# Mutations in a minibinder against an ArsR/SmtB family transcription factor

The target is an ArsR/SmtB family transcription factor from Actinomycetes.

Target sequence: MTEHMEEGTPVADDSLSVVLGALADPTRRAILERLAECDATVGELAEPFPMTIQAVSRHLRVLERAGLIERGREAQWRTSSLDPRPLREVQEWVADFARFWEPVAED

Starting binder sequence: QKLSKKERRAIFRNLMKTLVNGTKEILKAAEDGSMSKEEVAEAFKELTKAFAEGLEKFIEAMAQ

Here is the predicted structure of the unmutated complex.
Amino acid sequence: MTEHMEEGTPVADDSLSVVLGALADPTRRAILERLAECDATVGELAEPFPMTIQAVSRHLRVLERAGLIERGREAQWRTSSLDPRPLREVQEWVADFARFWEPVAED
Amino acid sequence: QKLSKKERRAIFRNLMKTLVNGTKEILKAAEDGSMSKEEVAEAFKELTKAFAEGLEKFIEAMAQ
Repeated sequence: MTEHMEEGTPVADDSLSVVLGALADPTRRAILERLAECDATVGELAEPFPMTIQAVSRHLRVLERAGLIERGREAQWRTSSLDPRPLREVQEWVADFARFWEPVAED
Repeated sequence: QKLSKKERRAIFRNLMKTLVNGTKEILKAAEDGSMSKEEVAEAFKELTKAFAEGLEKFIEAMAQ
């Protein structure tokens, strides 16, 4: 009796897992909060945080992989822009928690 | 039109607070037994509704 367990271990590569992993770090959440205000280069993001440019770049790569930011193509002046659409996956996941606890039909 | 920069940042902060703090409080109440299963389910529905409304407003504002 383990059928819904499988689907392989694709959880590691699915979009929800990637988004949740990106959000698990409070620094990455602070970066996203800053980008909600306006787009920024890696240098601009590093100024208000106690981090090196390299550390910010690593965080941005994680966020980009999760789809939570979009980055321009210019290497030196590359800006990052918040894309909040992947947060819908988190919304759906939290909604499933509610269904887990529902004792009655919801129609 | 777009929200001001301050409004966008505040909305995003509130989205994260709603998600993190709301989930923690509901799960704590479920663990403490201060909420029944039915109350937990309703609280998650309310949390999800608030998050969804805020998120869609934010997405709409960012697109305009």

All structures and outcomes here are computed predictions, and real binding may differ.

## The binder's second helix and neighbouring contacts

The first design has arginine in place of Lys5, which touches target Glu37 and Cys38; threonine in place of Val40, against target Trp101; and serine in place of Thr48, against target Ala95. It ranks better than the start and becomes the incumbent. Arg5 and Thr40 keep the same partners, while Ser48 also reaches target Val94. The smaller serine may fit more closely, but the three effects cannot be separated.

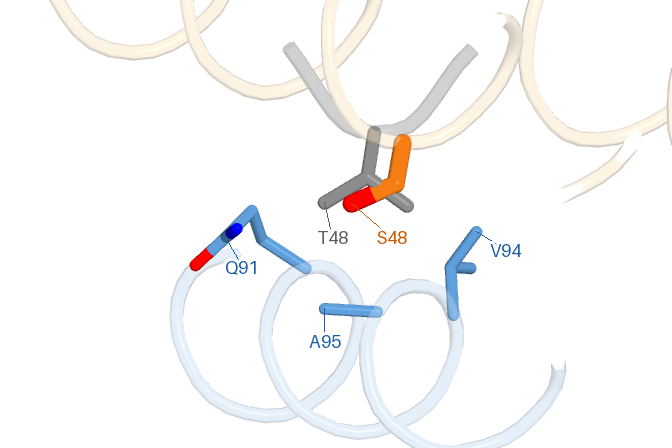
Serine in place of Thr48 near target Gln91, Val94 and Ala95, with the old side chain gray, the new one orange and target residues blue. The close-ups each come from a single predicted structure, whose polar contacts are dashed; the text goes by what most predictions agree on, which may be fewer bonds.

Next come phenylalanine in place of Met16, which contacts target Arg29 and Leu87, and serine in place of Ala41, beside target Trp101. Predicted affinity is lower. Phe16 trades Arg29 for target Leu23, and Ser41 hydrogen-bonds to target Glu102 and the Ala98 backbone. The rigid ring may fit poorly, or the hydroxyl may be costly to bury.

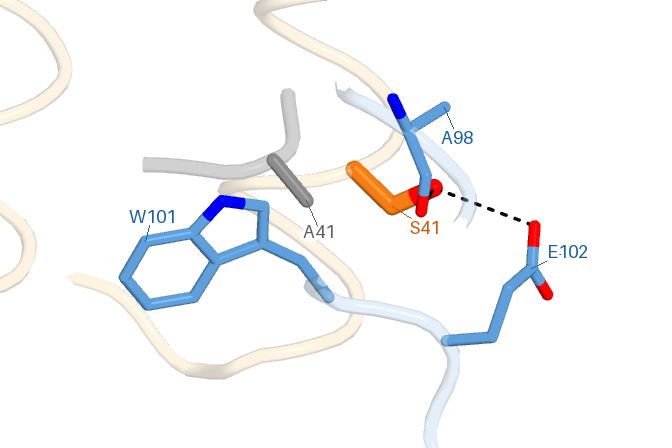
Serine in place of Ala41, with target Ala98, Trp101 and Glu102.

The third design puts valine in place of Leu55, which touches target Leu87, Arg88 and Gln91, and leucine in place of both Phe58 and Met62, which share target Pro84. Its rank is essentially unchanged, so the incumbent stays. Val55 keeps only Leu87, and Leu58 gives up target Ala36 and Leu82. Leu62 picks up Leu82, perhaps compensating.

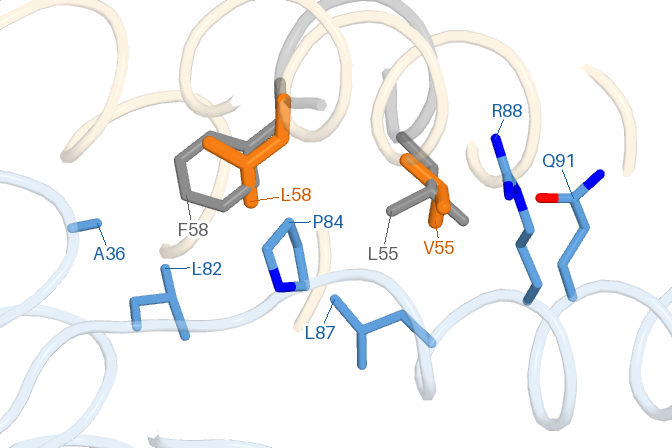
Valine in place of Leu55 and leucine in place of Phe58, near target Leu82, Pro84 and Leu87.

Asparagine then goes in place of both Ala41, beside target Trp101, and Ser48, against target Val94 and Ala95. The result is a poorer predicted binder. Those contacts persist, and Asn48 hydrogen-bonds to target Gln91 and the Ala95 backbone. The new bonds may not repay the cost of fitting two larger polar groups between helices.

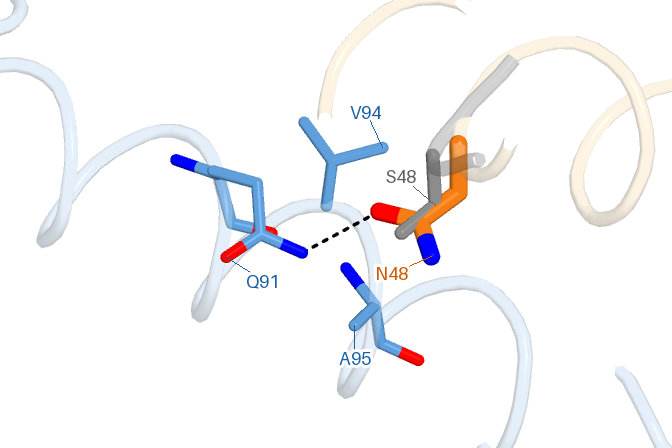
Asparagine in place of Ser48, with target Gln91, Val94 and Ala95.

Another design combines isoleucine in place of Arg8, which hydrogen-bonds to the target backbone at Ala36 and Glu37, with alanine in place of Phe51, which lies against target Val90 and Gln91. It ranks worse. Ile8 only grazes Ala36, and Ala51 loses Val90. Either the missing hydrogen bonds or the reduced nonpolar packing could be responsible.

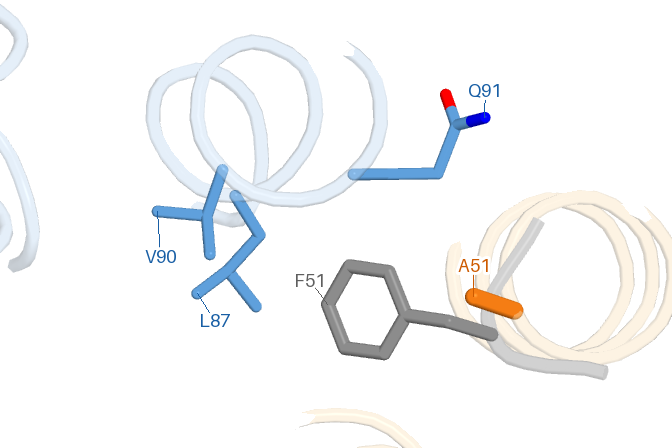
Alanine in place of Phe51, with target Leu87, Val90 and Gln91.

The sixth design has glycine in place of Ala52, which touches target Gln91, and leucine in place of Phe58, which spans target Ala36, Leu82 and Pro84. Predicted affinity is much higher, and both mutations are carried forward. Gly52 scarcely meets Gln91 and Leu58 keeps only Pro84, but binder Ser48 now hydrogen-bonds to the Gln91 backbone and binder Phe51 reaches target Leu87. Smaller residues may let the helix settle more favorably, though neither mutation is tested alone.

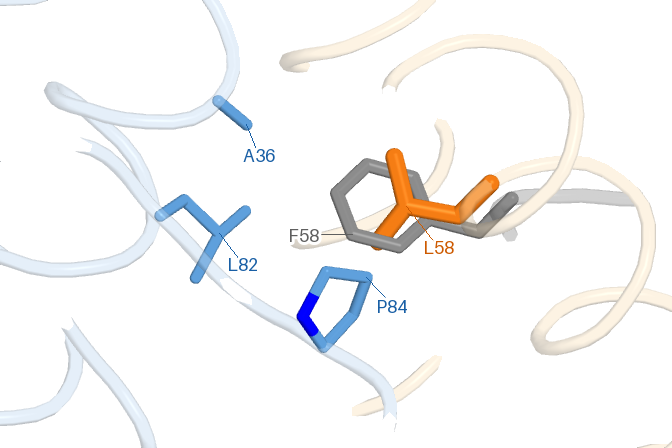
Leucine in place of Phe58, with target Ala36, Leu82 and Pro84.

## Around target Arg29 and Trp101

Isoleucine in place of Val20, which has no consistent target partner, is paired with arginine in place of Lys37, which rests on target Trp101. This is a better predicted binder and the new incumbent. Ile20 reaches target Arg29, while Arg37 keeps Trp101 and hydrogen-bonds to the backbone of target Phe100. Extra reach at either position could explain the gain.

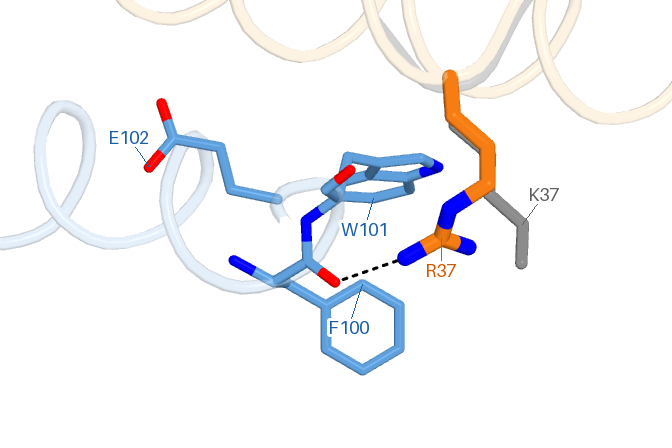
Arginine in place of Lys37, with target Phe100, Trp101 and Glu102.

The eighth design carries lysine in place of Arg13, which forms a salt bridge with target Glu33; phenylalanine in place of Met16, against target Arg29; and serine in place of Ala41, against target Ala98, Trp101 and Glu102. It ranks worse. Lys13 loses the bridge, Phe16 adds target Leu23 and Leu87, and Ser41 bonds to the Ala98 backbone. As in the earlier Phe16 design, binder Leu19 shifts from target Val90 to Val94, suggesting that the ring disturbs nearby packing.

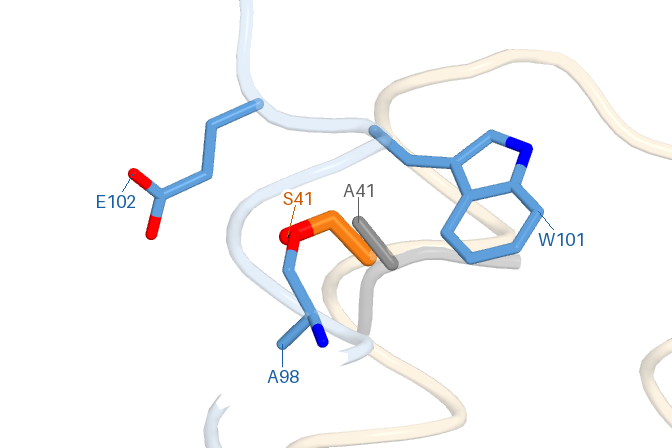
Serine in place of Ala41, beside target Ala98, Trp101 and Glu102.

The next design repeats lysine in place of Arg13 and serine in place of Ala41, from the same starting contacts, but keeps binder Met16. Predicted affinity is about level with the incumbent, which stays. Lys13 again touches target Glu33 without a bridge, and Ser41 again bonds to the backbone of target Ala98. The comparison points to Phe16 as the cause of the preceding decline.

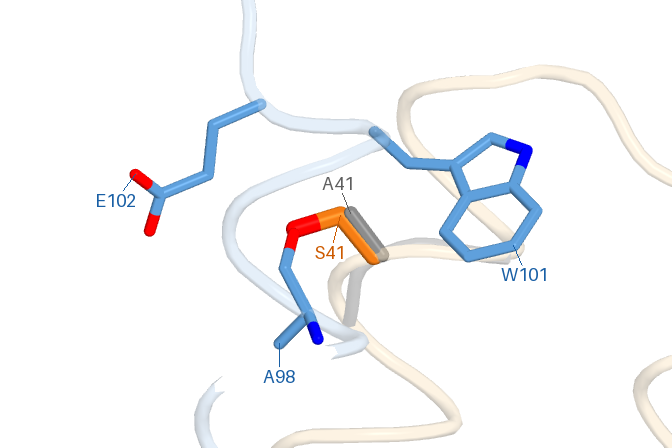
Target Ala98, Trp101 and Glu102 around serine in place of Ala41.

## Around target Glu37, Arg88 and Phe97

The tenth design has asparagine in place of Arg5, which touches target Glu37 and Cys38, and tryptophan in place of Leu55, which sits among target Pro84, Leu87 and Arg88. Predicted affinity is far lower. Asn5 loses Cys38, and although Trp55 hydrogen-bonds to the Pro84 backbone, salt bridges vanish between binder Arg9 and target Glu33 and between binder Glu56 and target Arg88. The bulky indole may distort the fit, though Asn5 may also contribute.

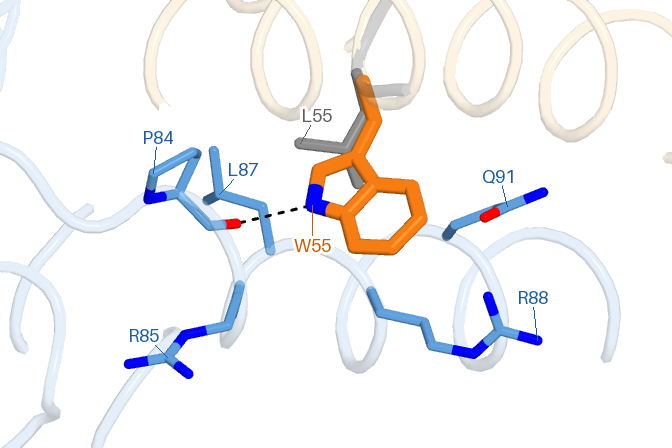
Tryptophan in place of Leu55, near target Pro84, Leu87 and Arg88.

Histidine in place of Arg8, the backbone partner of target Ala36 and Glu37, comes with tyrosine in place of Phe44, which lies against target Phe97, Ala98 and Trp101. The pair makes a poorer predicted binder. Tyr44 keeps those partners, whereas His8 touches Ala36 without the hydrogen bonds. Their loss is a plausible cause, as is a hydroxyl in a nonpolar patch.

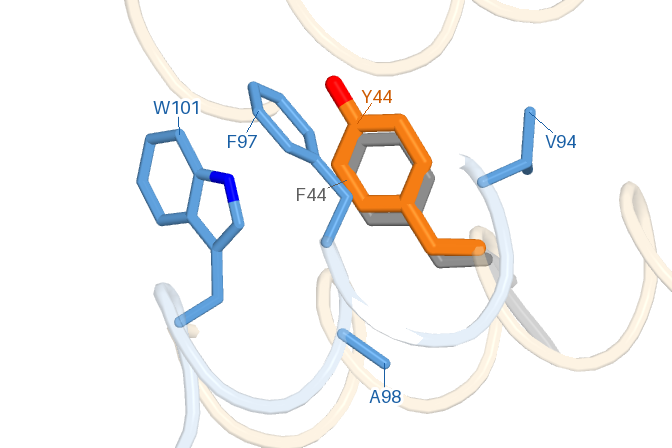
Tyrosine in place of Phe44, near target Phe97, Ala98 and Trp101.

Lysine in place of Arg9 and aspartate in place of Glu56 follow. Arg9 forms salt bridges with target Glu33 and Glu37, and Glu56 with target Arg88. The ranking is about the same, and neither mutation is kept. Lys9 bridges only Glu37, and Asp56 still pairs with Arg88, so preserving charge may be enough here.

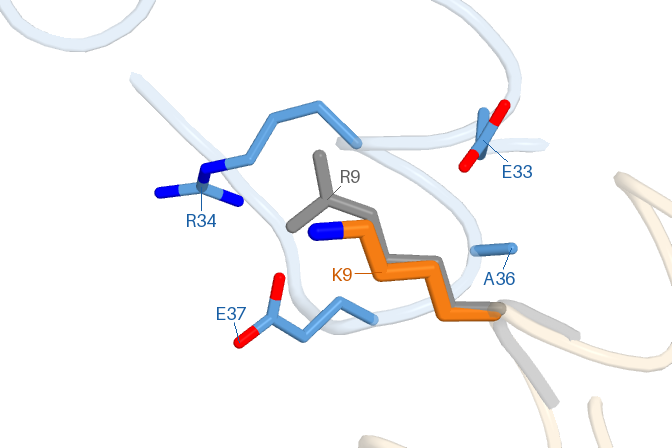
Lysine in place of Arg9, near target Glu33, Arg34 and Glu37.

## Along the target helices bearing Leu32 and Ala98

The thirteenth design puts leucine in place of Phe12, against target Leu32 and Glu33, and alanine in place of Ser48, which bonds to the backbone of target Gln91. It ranks worse. Leu12 keeps both partners and adds target Ala36, Ala48 cannot make the bond, and binder Arg9 loses its bridge to Glu33. Removing either the broad aromatic face or the hydroxyl could account for the decline.

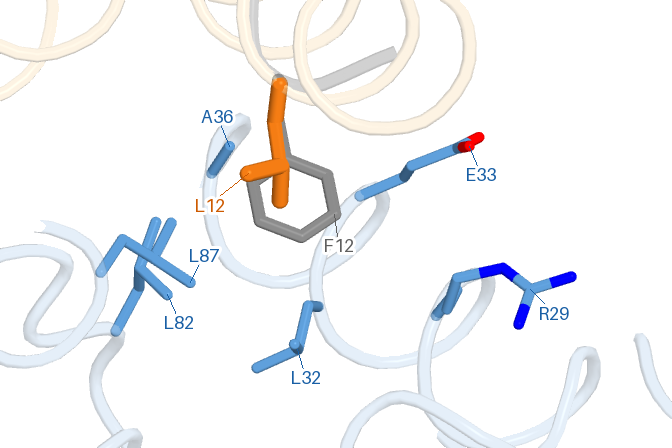
Leucine in place of Phe12, near target Leu32, Glu33 and Ala36.

Next, valine in place of Arg8, which bonds to the target backbone at Ala36 and Glu37, accompanies glycine in place of Ala41, which touches target Ala98, Trp101 and Glu102. This is a much poorer predicted binder. Val8 merely rests on Ala36, and Gly41 hardly reaches the target. Contacts thus weaken at both ends of the interface, which may explain the size of the drop.

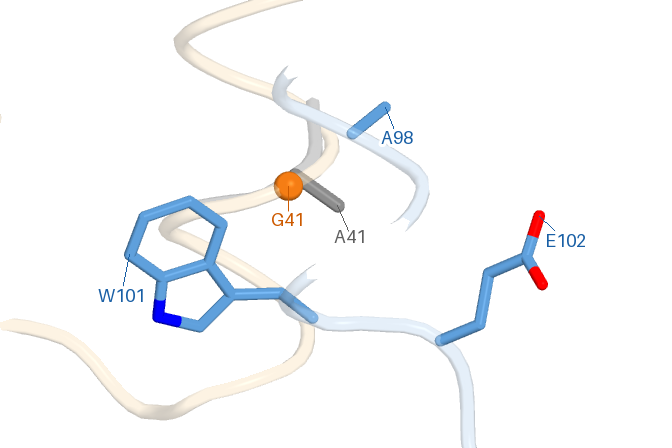
Glycine in place of Ala41, with target Ala98, Trp101 and Glu102.

Serine in place of Asn14, which makes no stable target contact, is combined with valine in place of Thr40, beside target Trp101. Predicted affinity is similar, and the incumbent remains. Ser14 also lacks a steady partner, and Val40 keeps Trp101, suggesting that the threonine hydroxyl matters little.

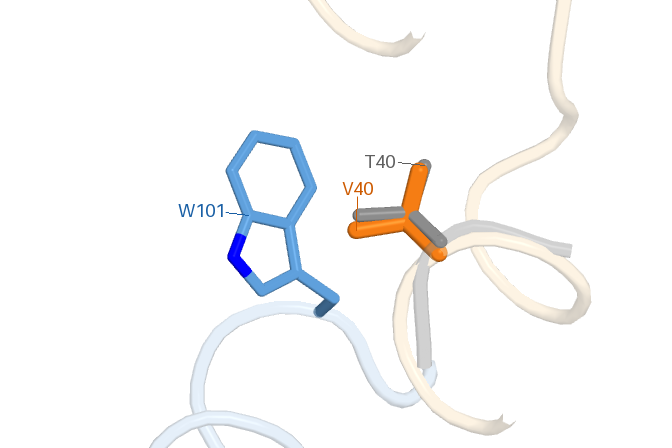
Valine in place of Thr40, with target Trp101.

The sixteenth design has serine in place of Ala41, against target Ala98, Trp101 and Glu102, and alanine in place of Ser48, the backbone partner of target Gln91. It ranks about level and is not adopted. Ser41 bonds to the Ala98 backbone, while Ala48 loses the Gln91 bond but still touches target Val94 and Ala95. Unless one bond offsets the other, this implicates Leu12 in the thirteenth design's decline.

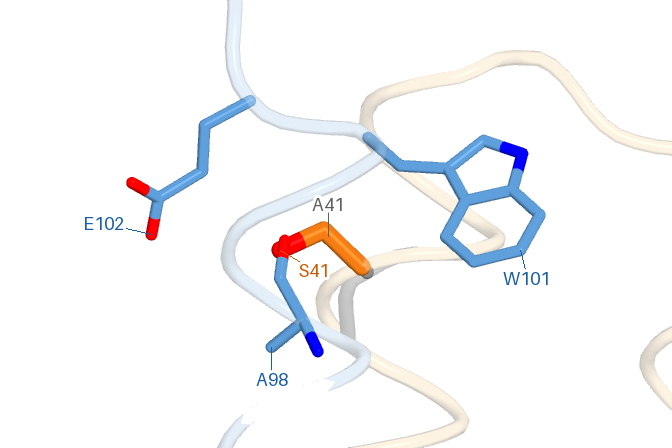
Serine in place of Ala41, facing target Ala98, Trp101 and Glu102.

## The whole interface

The seventh design is the best overall, ranking far better than the start with a confidently predicted interface. Its mutated residues are Arg5, Ile20, Arg37, Thr40, Ser48, Gly52 and Leu58.

Final binder sequence: QKLSRKERRAIFRNLMKTLINGTKEILKAAEDGSMSREETAEAFKELSKAFGEGLEKLIEAMAQ

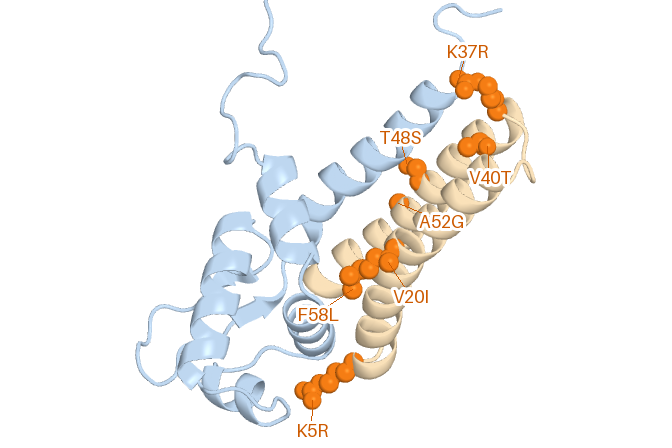
The final complex, with the target pale blue, the binder pale orange and side chains that differ from the start as orange spheres.

On the binder's first helix, the predictions favor Arg8 bonding to the target backbone at Ala36 and Glu37. Every design replacing it ranks worse, although each carries a second mutation. They also favor a positive residue at position 9 facing target Glu37, probably aromatic Phe12 against target Leu32, and flexible methionine over phenylalanine at position 16. Ile20 beside target Arg29 is favored jointly with Arg37, which reaches the backbone of target Phe100.

On the second helix, the predictions favor small residues against the target helix running from Gln91 to Trp101: alanine or serine at positions 41 and 48, and Gly52 in combination with Leu58. Binder Phe44, Phe51 and Leu55 supply nonpolar packing, and either acidic residue at position 56 pairs with target Arg88. Combined mutations argue against paired asparagines at positions 41 and 48, glycine at 41, tyrosine at 44, alanine at 51 and tryptophan at 55, though none is isolated. Overall, side-chain fit appears to matter more to predicted affinity than simply adding hydrogen bonds.